Side-chain replacements in a nanobody against pseudouridine synthase B

The target was pseudouridine synthase B from Microsporidia.

Target sequence: MKSLFNKVEISSSCCLGKKDKRDINKQLGYEVLEKNETYMVHRCKNKASLISLGGSAILFCLNRKYFPTIRYLEGHGGGFYEVFLDEGALEPLCRGADVMIPGVLKYKDLIKKGFEAGDTIVVRIIGKSIVAVGEAIVGLKDMEASSRGVGIEVYHRVGDGLYTERQL

Starting nanobody, numbered sequentially along the chain: QVQLQESGGGLVQAGGSLRLSCAASGFTSDIYSMGWYRQAPGKEREFVAWIGTFGFTQYADSVKGRFTISRDNAKNTVYLQMNSLKPEDTAVYYCARAEGSGTKINYYWGQGTQVTVSS

Backbone model:
């Protein structure tokens, strides 16, 4: 698998501070990190960071930007931009593919809120589960206007080490 | 100043091969993906090949098995090996780059290189 999280190897861990918790929630636009819970920060050897609650990874950080894990999203639904792909996209995604613009546009009518380049995107197989988390390279309006090619860069997907590692 | 510079285009007989290069300069991120698009006269620009941030490759159906994309990170260069060329492959080939997670996400384009396949 060609993935940021082919495996999870932690080099150090510490408690997440209150200021950092507040700043992360602000960046996400949602209160993902609850005031009364204690979270751990894990620095990985691949230079990503993870935030965990009770050993379960709920966020990952890449270049100071925070993203939800699929495991977190399975329990907390909503709050993030979603795109919908047909089932034929599952196998390529699990092997490391990024999301192509035509695949996004095929089910654009299911997209509830338009996104811009740089927004966190949750990828769902239509009528089924969340399968990937990534970042929009191109905003939805720009995808509709003319662009072909890759629309969403995928960082975390079902079957990667971050998904399969249930406890840190 | 960021720049993508394509090279390696030219005239080739059908059945022949060419290797395109795209040298990236001025970029500072190690988290990027790159690929190739092409545009024939009177037609829309179409996807050819893509290599993701972590090395997964994707191809248009029309070039699968004939074209191979690869990357040399030490040289900041992406290649497109084009084998078994057909007249239908005649186009201007554009290098494209998308930078991964960072403070700004931009889709960058090169100037293009002409590939002409004669029958």
């Amino acid at each position: 698998m060609k993935s940021l999280f082919n495996k999870v190897e932690i080099s150090s861990s510490c408690c997440l501070g209150k200021k950092d918790k507040r700043d992360i929630n602000k960046q996400l636009g949602y209160e993902v990190l609850e005031k009364n819970e204690t979270y751990m920060v894990h620095r990985c050897k691949n230079k990503a960071s993870l935030i965990s609650l009770g050993g379960s990874a709920i966020l990952f950080c890449l270049n100071r930007k925070y993203f939800p894990t699929i495991r977190y999203l399975e329990g907390h639904g909503g709050g993030f931009y979603e795109v919908f792909l047909d089932e034929g996209a599952l196998e390529p995604l699990c092997r490391g593919a990024d999301v192509m613009i035509p695949g996004v546009l095929k089910y654009k009518d299911l997209i509830k809120k338009g996104f811009e380049a740089g927004d966190t995107i949750v990828v769902r197989i239509i009528g089924k589960s969340i399968v990937a988390v990534g970042e929009a390279i191109v905003g939805l309006k720009d995808m509709e206007a003319s662009s072909r090619g890759v629309g969403i860069e995928v960082y975390h997907r079902v079957g990667d080490g971050l998904y399969t590692e249930r406890q840190l | 100043q960021v720049q993508l510079q394509e090279s390696g285009g030219g005239l080739v007989q059908a059945g022949g091969s060419l290797r395109l290069s795209c040298a990236a300069s001025g970029f500072t991120s190690d988290i990027y993906s790159m690929g190739w698009y092409r545009q024939a006269p009177g037609k829309e620009r179409e996807f050819v090949a893509w290599i993701g941030t972590f090395g997964f490759t994707q191809y248009a159906d029309s070039v699968k098995g004939r074209f191979t994309i690869s990357r040399d990170n030490a040289k900041n260069t992406v290649y497109l090996q084009m084998n078994s060329l057909k007249p239908e492959d005649t186009a201007v080939y554009y290098c494209a780059r998308a930078e991964g997670s960072g403070t700004k996400i931009n889709y960058y384009w090169g100037q293009g290189t002409q590939v002409t396949v004669s029958s």

All structures and binding effects below were predicted rather than measured, so experiments might disagree.

Trial 1 made the replacement G55Q in the binder's CDR2 and was predicted to destabilize the complex. Neither version had a reliable placement on the target, so contacts offered no explanation. The starting design remained the template, meaning the best design so far.

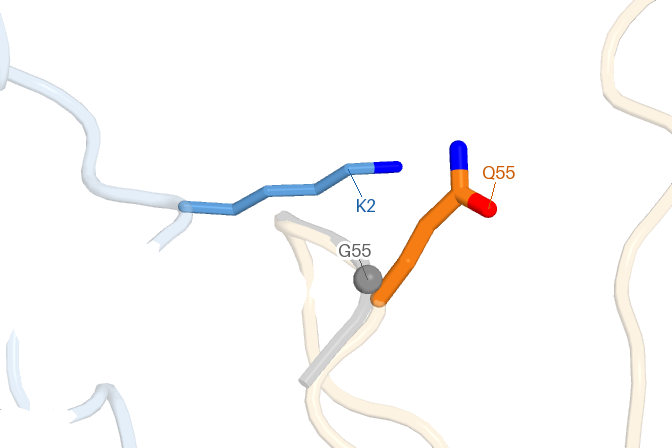
G55Q near target K2, with the old side chain gray, the new one orange and the target blue. In every panel, a dashed line is a polar contact in that particular model; the discussion ignores those that don't recur across predictions.

Trial 2 combined F56W in CDR2 with Y107L in CDR3, and the predicted effect was destabilizing. The binding geometry stayed uncertain, leaving the cause unknown, and neither replacement was kept.

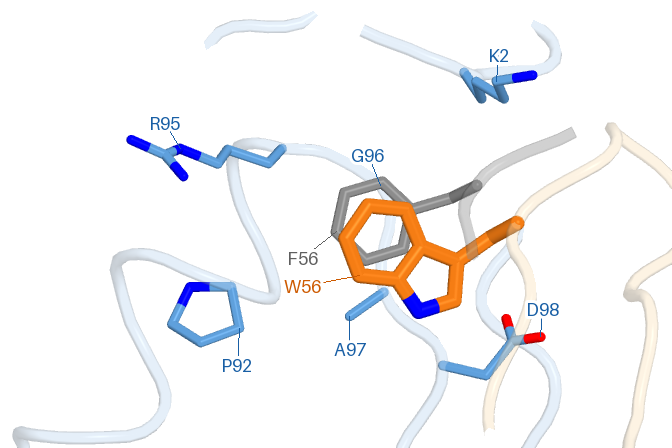
F56W with target R95, G96, A97 and D98.

Trial 3 paired I31L in CDR1 with G100R in CDR3 and was predicted to stabilize the complex greatly. The binder now took a well-defined position, with L31 resting against target L62 and N63. R100 lay along target K65, formed a salt bridge with E135 and hydrogen-bonded to Y155. Arginine plausibly supplied reach and charge that glycine lacked, although the two replacements were not tested apart. This design became the template.

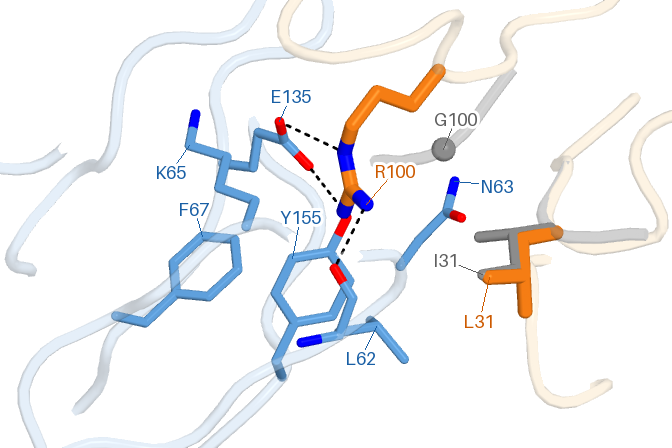
G100R and I31L with target L62, N63, K65, E135 and Y155, the old binder overlaid on the new pose.

Trial 4, A98M in CDR3, was predicted to destabilize the complex severely. Alanine had packed against target I137, whereas the methionine variant could not be placed reliably. There may have been room only for a small side chain, and the template kept alanine.

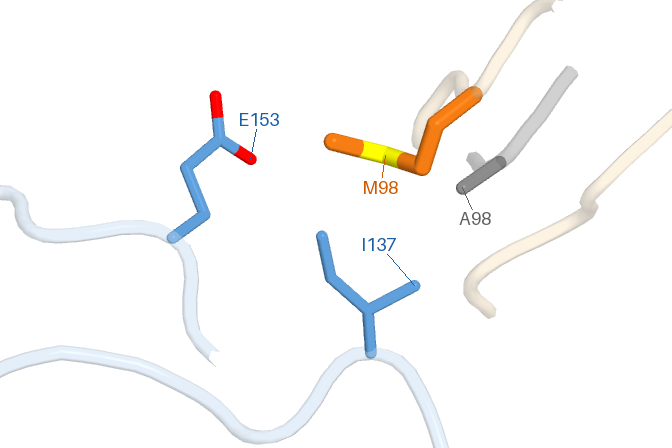
A98M with target I137 and E153.

Trial 5 introduced T103Y and Y107L in CDR3, which together were predicted to stabilize the complex. Like threonine before it, Y103 only grazed the target around Q27 and K65, while position 107 shifted its packing from target V138 to I137. Binder W50 gained a hydrogen bond to target D98, but the T53 backbone lost one to target E153. These mixed changes singled out no cause. Both replacements entered the template.

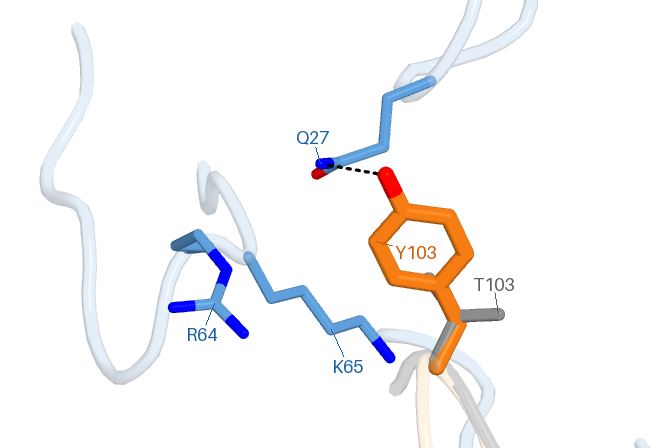
T103Y with target Q27, R64 and K65.

Trial 6, F56H with Q58M in CDR2, left predicted stability about the same. F56 had lain against target R95, G96 and A97, whereas histidine touched E153 and hydrogen-bonded to D98. Methionine traded glutamine's bond to the target D98 backbone for broader packing, and binder W50 lost its bond to D98. Gains and losses apparently cancelled, and the template stood.

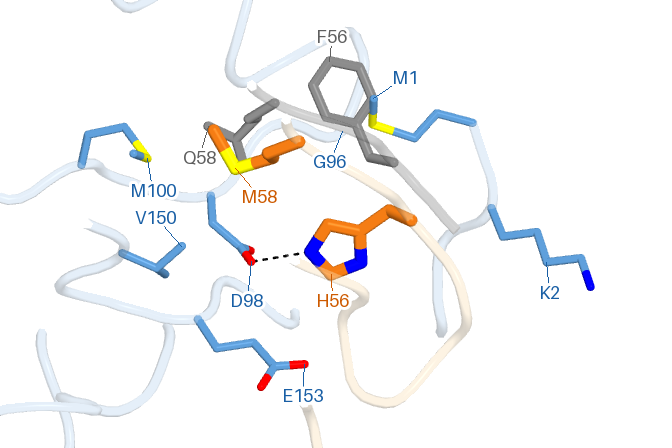
F56H and Q58M with target G96, D98, M100 and E153.

Trial 7 made W50Y in CDR2 and K104L in CDR3, and was predicted to destabilize the complex. Tyrosine preserved the hydrogen bond to target D98 and the packing against V150, while leucine lost lysine's faint contact with target A117 and G118. The contacts did not clearly explain the result, and the pair was dropped.

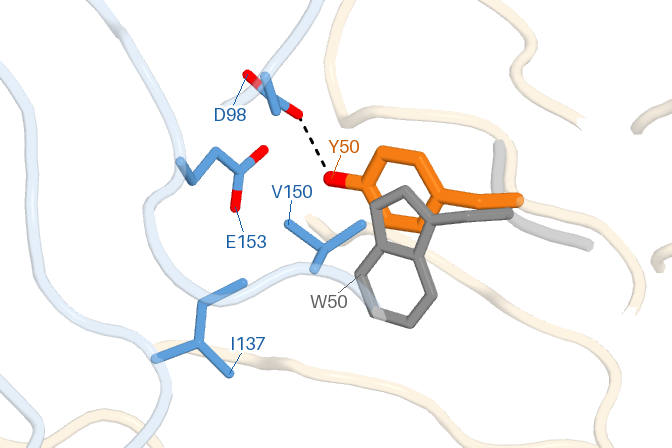
W50Y with target D98, I137, V150 and E153.

In trial 8, T53H in CDR2 was predicted to destabilize the complex. Both residues hydrogen-bonded to target E153, so the bond alone did not account for the difference. The compact threonine, which was retained, perhaps fitted better than a ring.

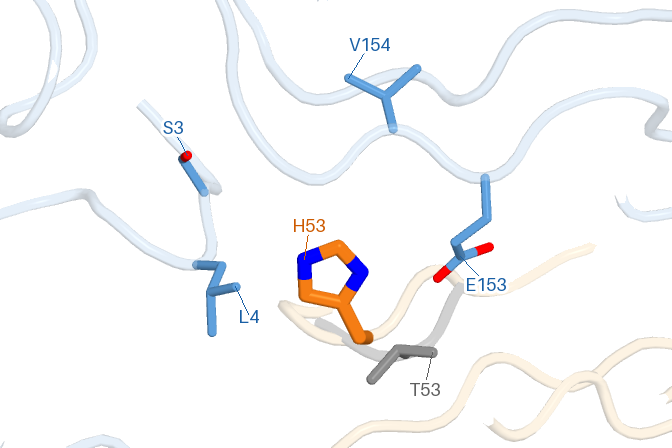
T53H with target S3, L4, E153 and V154.

Trial 9 tested R100Y, for which a large destabilization was predicted. Tyrosine packed against target N63, K65 and E135 and removed a positive charge from beside K65, but it exchanged the salt bridge with E135 for a hydrogen bond. Binder W50 also lost its bond to target D98. The charge pair seemed worth more than the added packing, and arginine stayed.

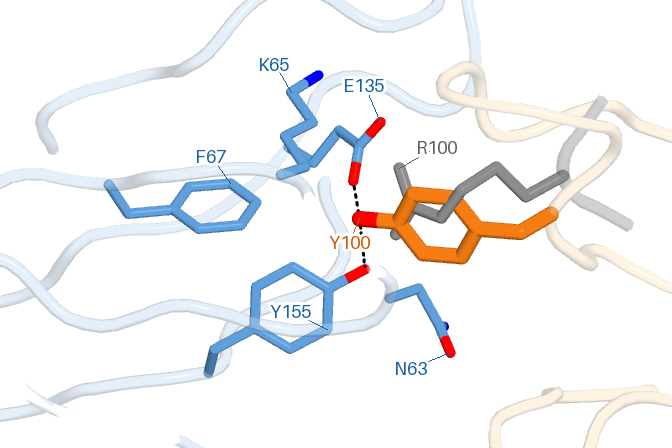
R100Y with target N63, K65, E135 and Y155.

Trial 10 combined L31E with F54K in CDR2 and was predicted to destabilize the complex sharply. In the template, L31 had no persistent contact, while F54 packed against target K2, S3 and L4. The variant had no dependable binding geometry and was discarded. A lysine near target K2 may have been repelled, but neither replacement was isolated.

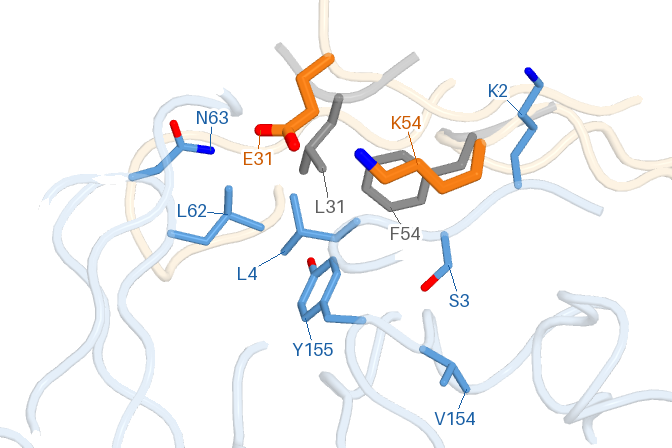
F54K and L31E overlaid on the earlier design's pose, with target K2, S3, L4, L62 and N63.

Trial 11 tested F56N, which was predicted to stabilize the complex. Phenylalanine's packing against target R95, G96 and A97 gave way to hydrogen bonds with the G96 backbone and with D98. A small amide appeared to suit this polar loop. Histidine had also reached D98, but only the asparagine variant preserved the bond from binder W50. Elsewhere, binder L31 regained target N63, and the T53 backbone regained target E153. This became the template.

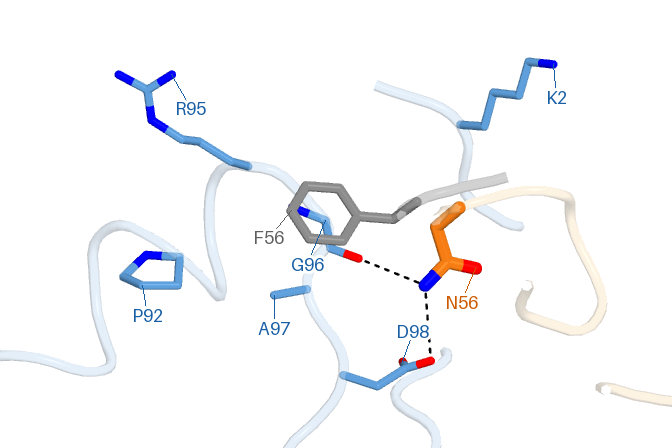
F56N with target R95, G96, A97 and D98.

Trial 12, G52A with T53H in CDR2, was predicted to destabilize the complex strongly. Alanine pressed against target E153, which glycine had only brushed, and histidine lost threonine's hydrogen bonds to that residue. Binder W50 and N56 also lost their bonds to target D98. Added bulk probably displaced the loop, and the template was unchanged.

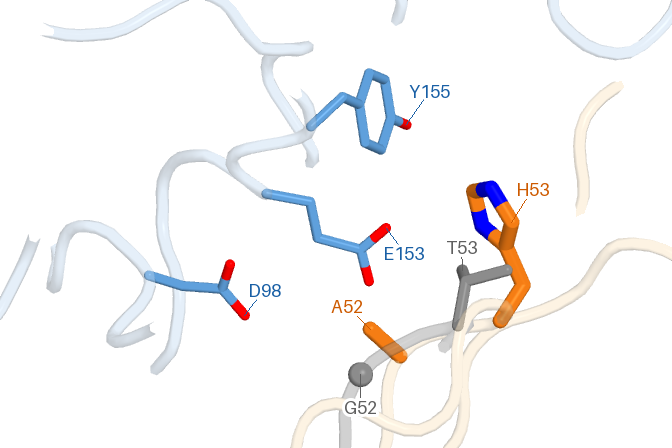
G52A and T53H with target D98, E153 and Y155.

Trial 13 joined L31D with T53V, and the prediction was a large destabilization. Aspartate hydrogen-bonded to target N63 but gave up leucine's packing against K47 and L62. Valine, which lacks threonine's hydroxyl, held target E153 only through its backbone. Either loss could have mattered, as could the lost bonds from binder W50 and N56 to target D98 and G96, respectively. Neither replacement was kept.

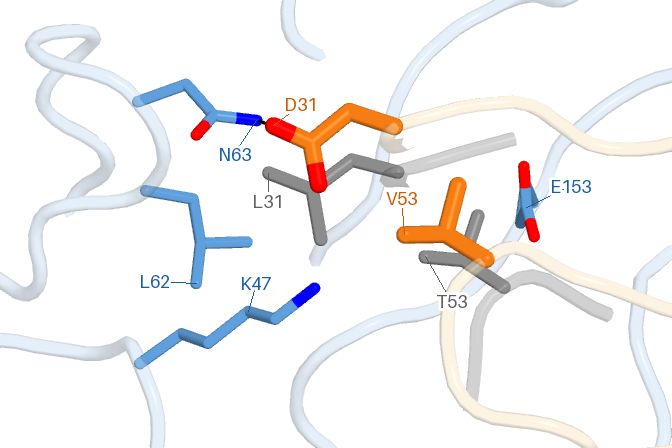
L31D and T53V with target K47, L62, N63 and E153.

In trial 14, L31Q and R100N were predicted to destabilize the complex greatly. L31 had packed against target K47, L62 and N63, while R100 had bonded to the L62 backbone and paired with E135. With neutral amides at both positions, the binder had no reliable placement, possibly because nonpolar packing and charge were removed together. The template stood.

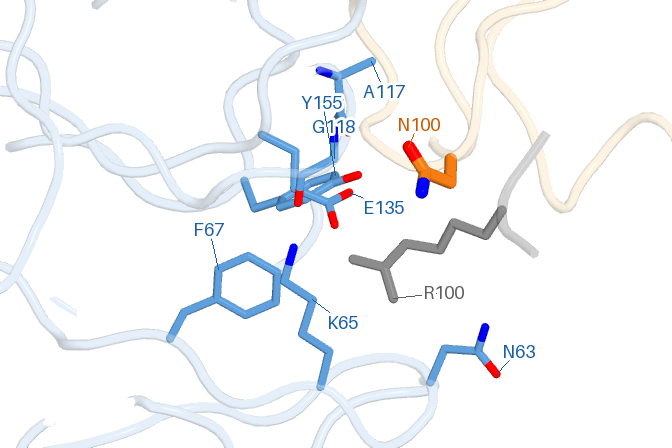
R100N overlaid on the earlier design's pose, with target N63, K65, E135 and Y155.

Trial 15 paired F54V with Y103W and was predicted to destabilize the complex. Valine touched target K2, S3 and L4 but no longer reached L62 and Y155. Tryptophan still packed against target Q27 and K65, without tyrosine's hydrogen bond to Q27. Shorter reach or the missing hydroxyl could have been responsible, and both replacements were set aside.

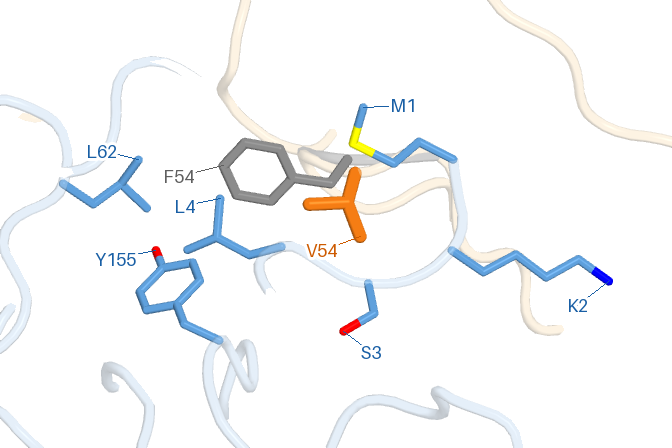
F54V with target K2, S3, L4, L62 and Y155.

Trial 16, G52N, had a destabilizing predicted effect. Asparagine hydrogen-bonded to target D98, which glycine had scarcely contacted, but binder W50 lost its own bond there. Binder L31 and F54 also lost packing against target N63 and L62, respectively. The new side chain seemed to disturb its neighbours, and glycine stayed.

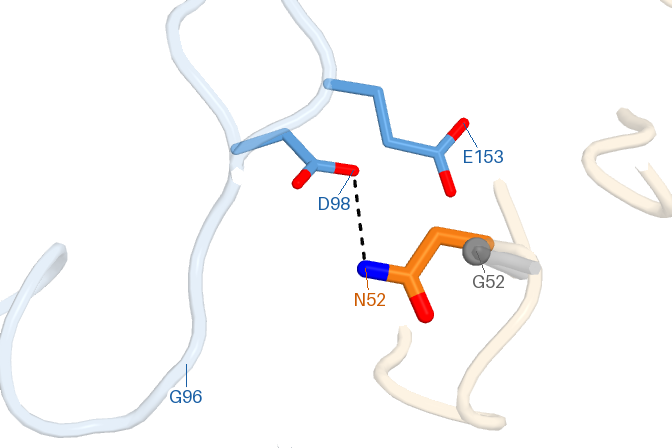
G52N with target G96, D98 and E153.

Trial 17 tested R100I, which was predicted to destabilize the complex severely. Isoleucine packed against target N63 and Y155 and made a backbone hydrogen bond to N63, but the salt bridge with E135 disappeared, as did the bond from binder Y103 to target Q27. As with tyrosine, packing apparently could not substitute for charge, and arginine was retained.

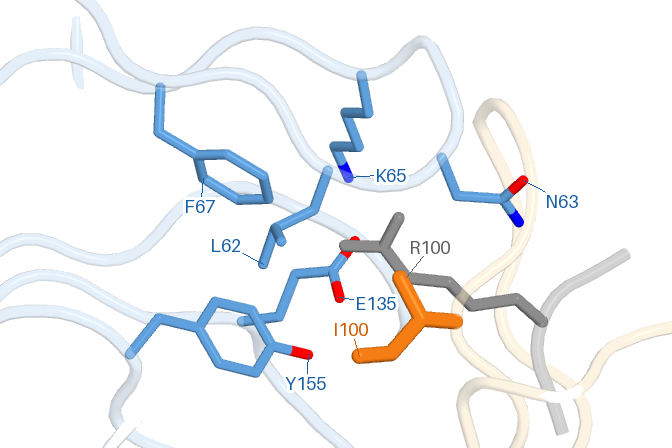
R100I with target L62, N63, E135 and Y155.

The best design was the template from trial 11, carrying I31L, F56N, G100R, T103Y and Y107L. It was predicted to form a far more stable complex than the start.

Its sequence: QVQLQESGGGLVQAGGSLRLSCAASGFTSDLYSMGWYRQAPGKEREFVAWIGTFGNTQYADSVKGRFTISRDNAKNTVYLQMNSLKPEDTAVYYCARAERSGYKINLYWGQGTQVTVSS

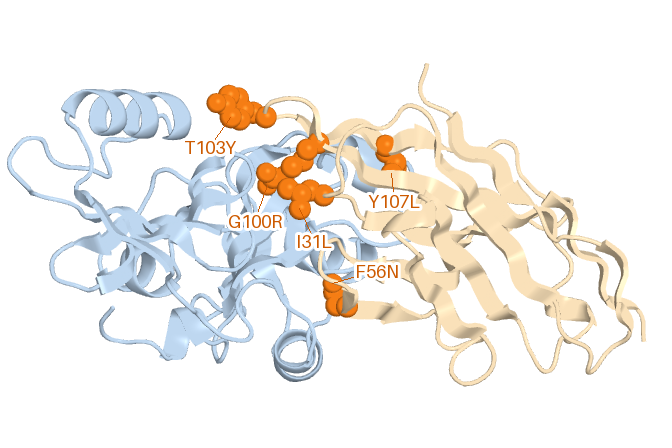
The whole final complex, with the target pale blue, the binder pale orange and side chains that differ from the start as orange spheres.

Against this target, the predictions favored a long, positive side chain at binder position 100, where arginine paired with target E135 and neutral replacements fared far worse. They also favored hydrogen-bond donors facing the target's acidic groups, with binder W50 and N56 at D98, and S33 and T53 at E153. Nonpolar L31 and aromatic F54 packed around target L62, and Y103 reached target Q27, although the evidence for these three came from paired replacements. Salt bridges from binder D30 to target K47 and from framework E44 to target R148 also appeared in the model but were never varied.

The predictions disfavored extra bulk at binder G52, T53 and A98, as well as the combinations that put charged or polar residues at 31, or lysine or valine at 54. A new hydrogen bond appeared most useful when it left the existing ones around target D98 and E153 intact.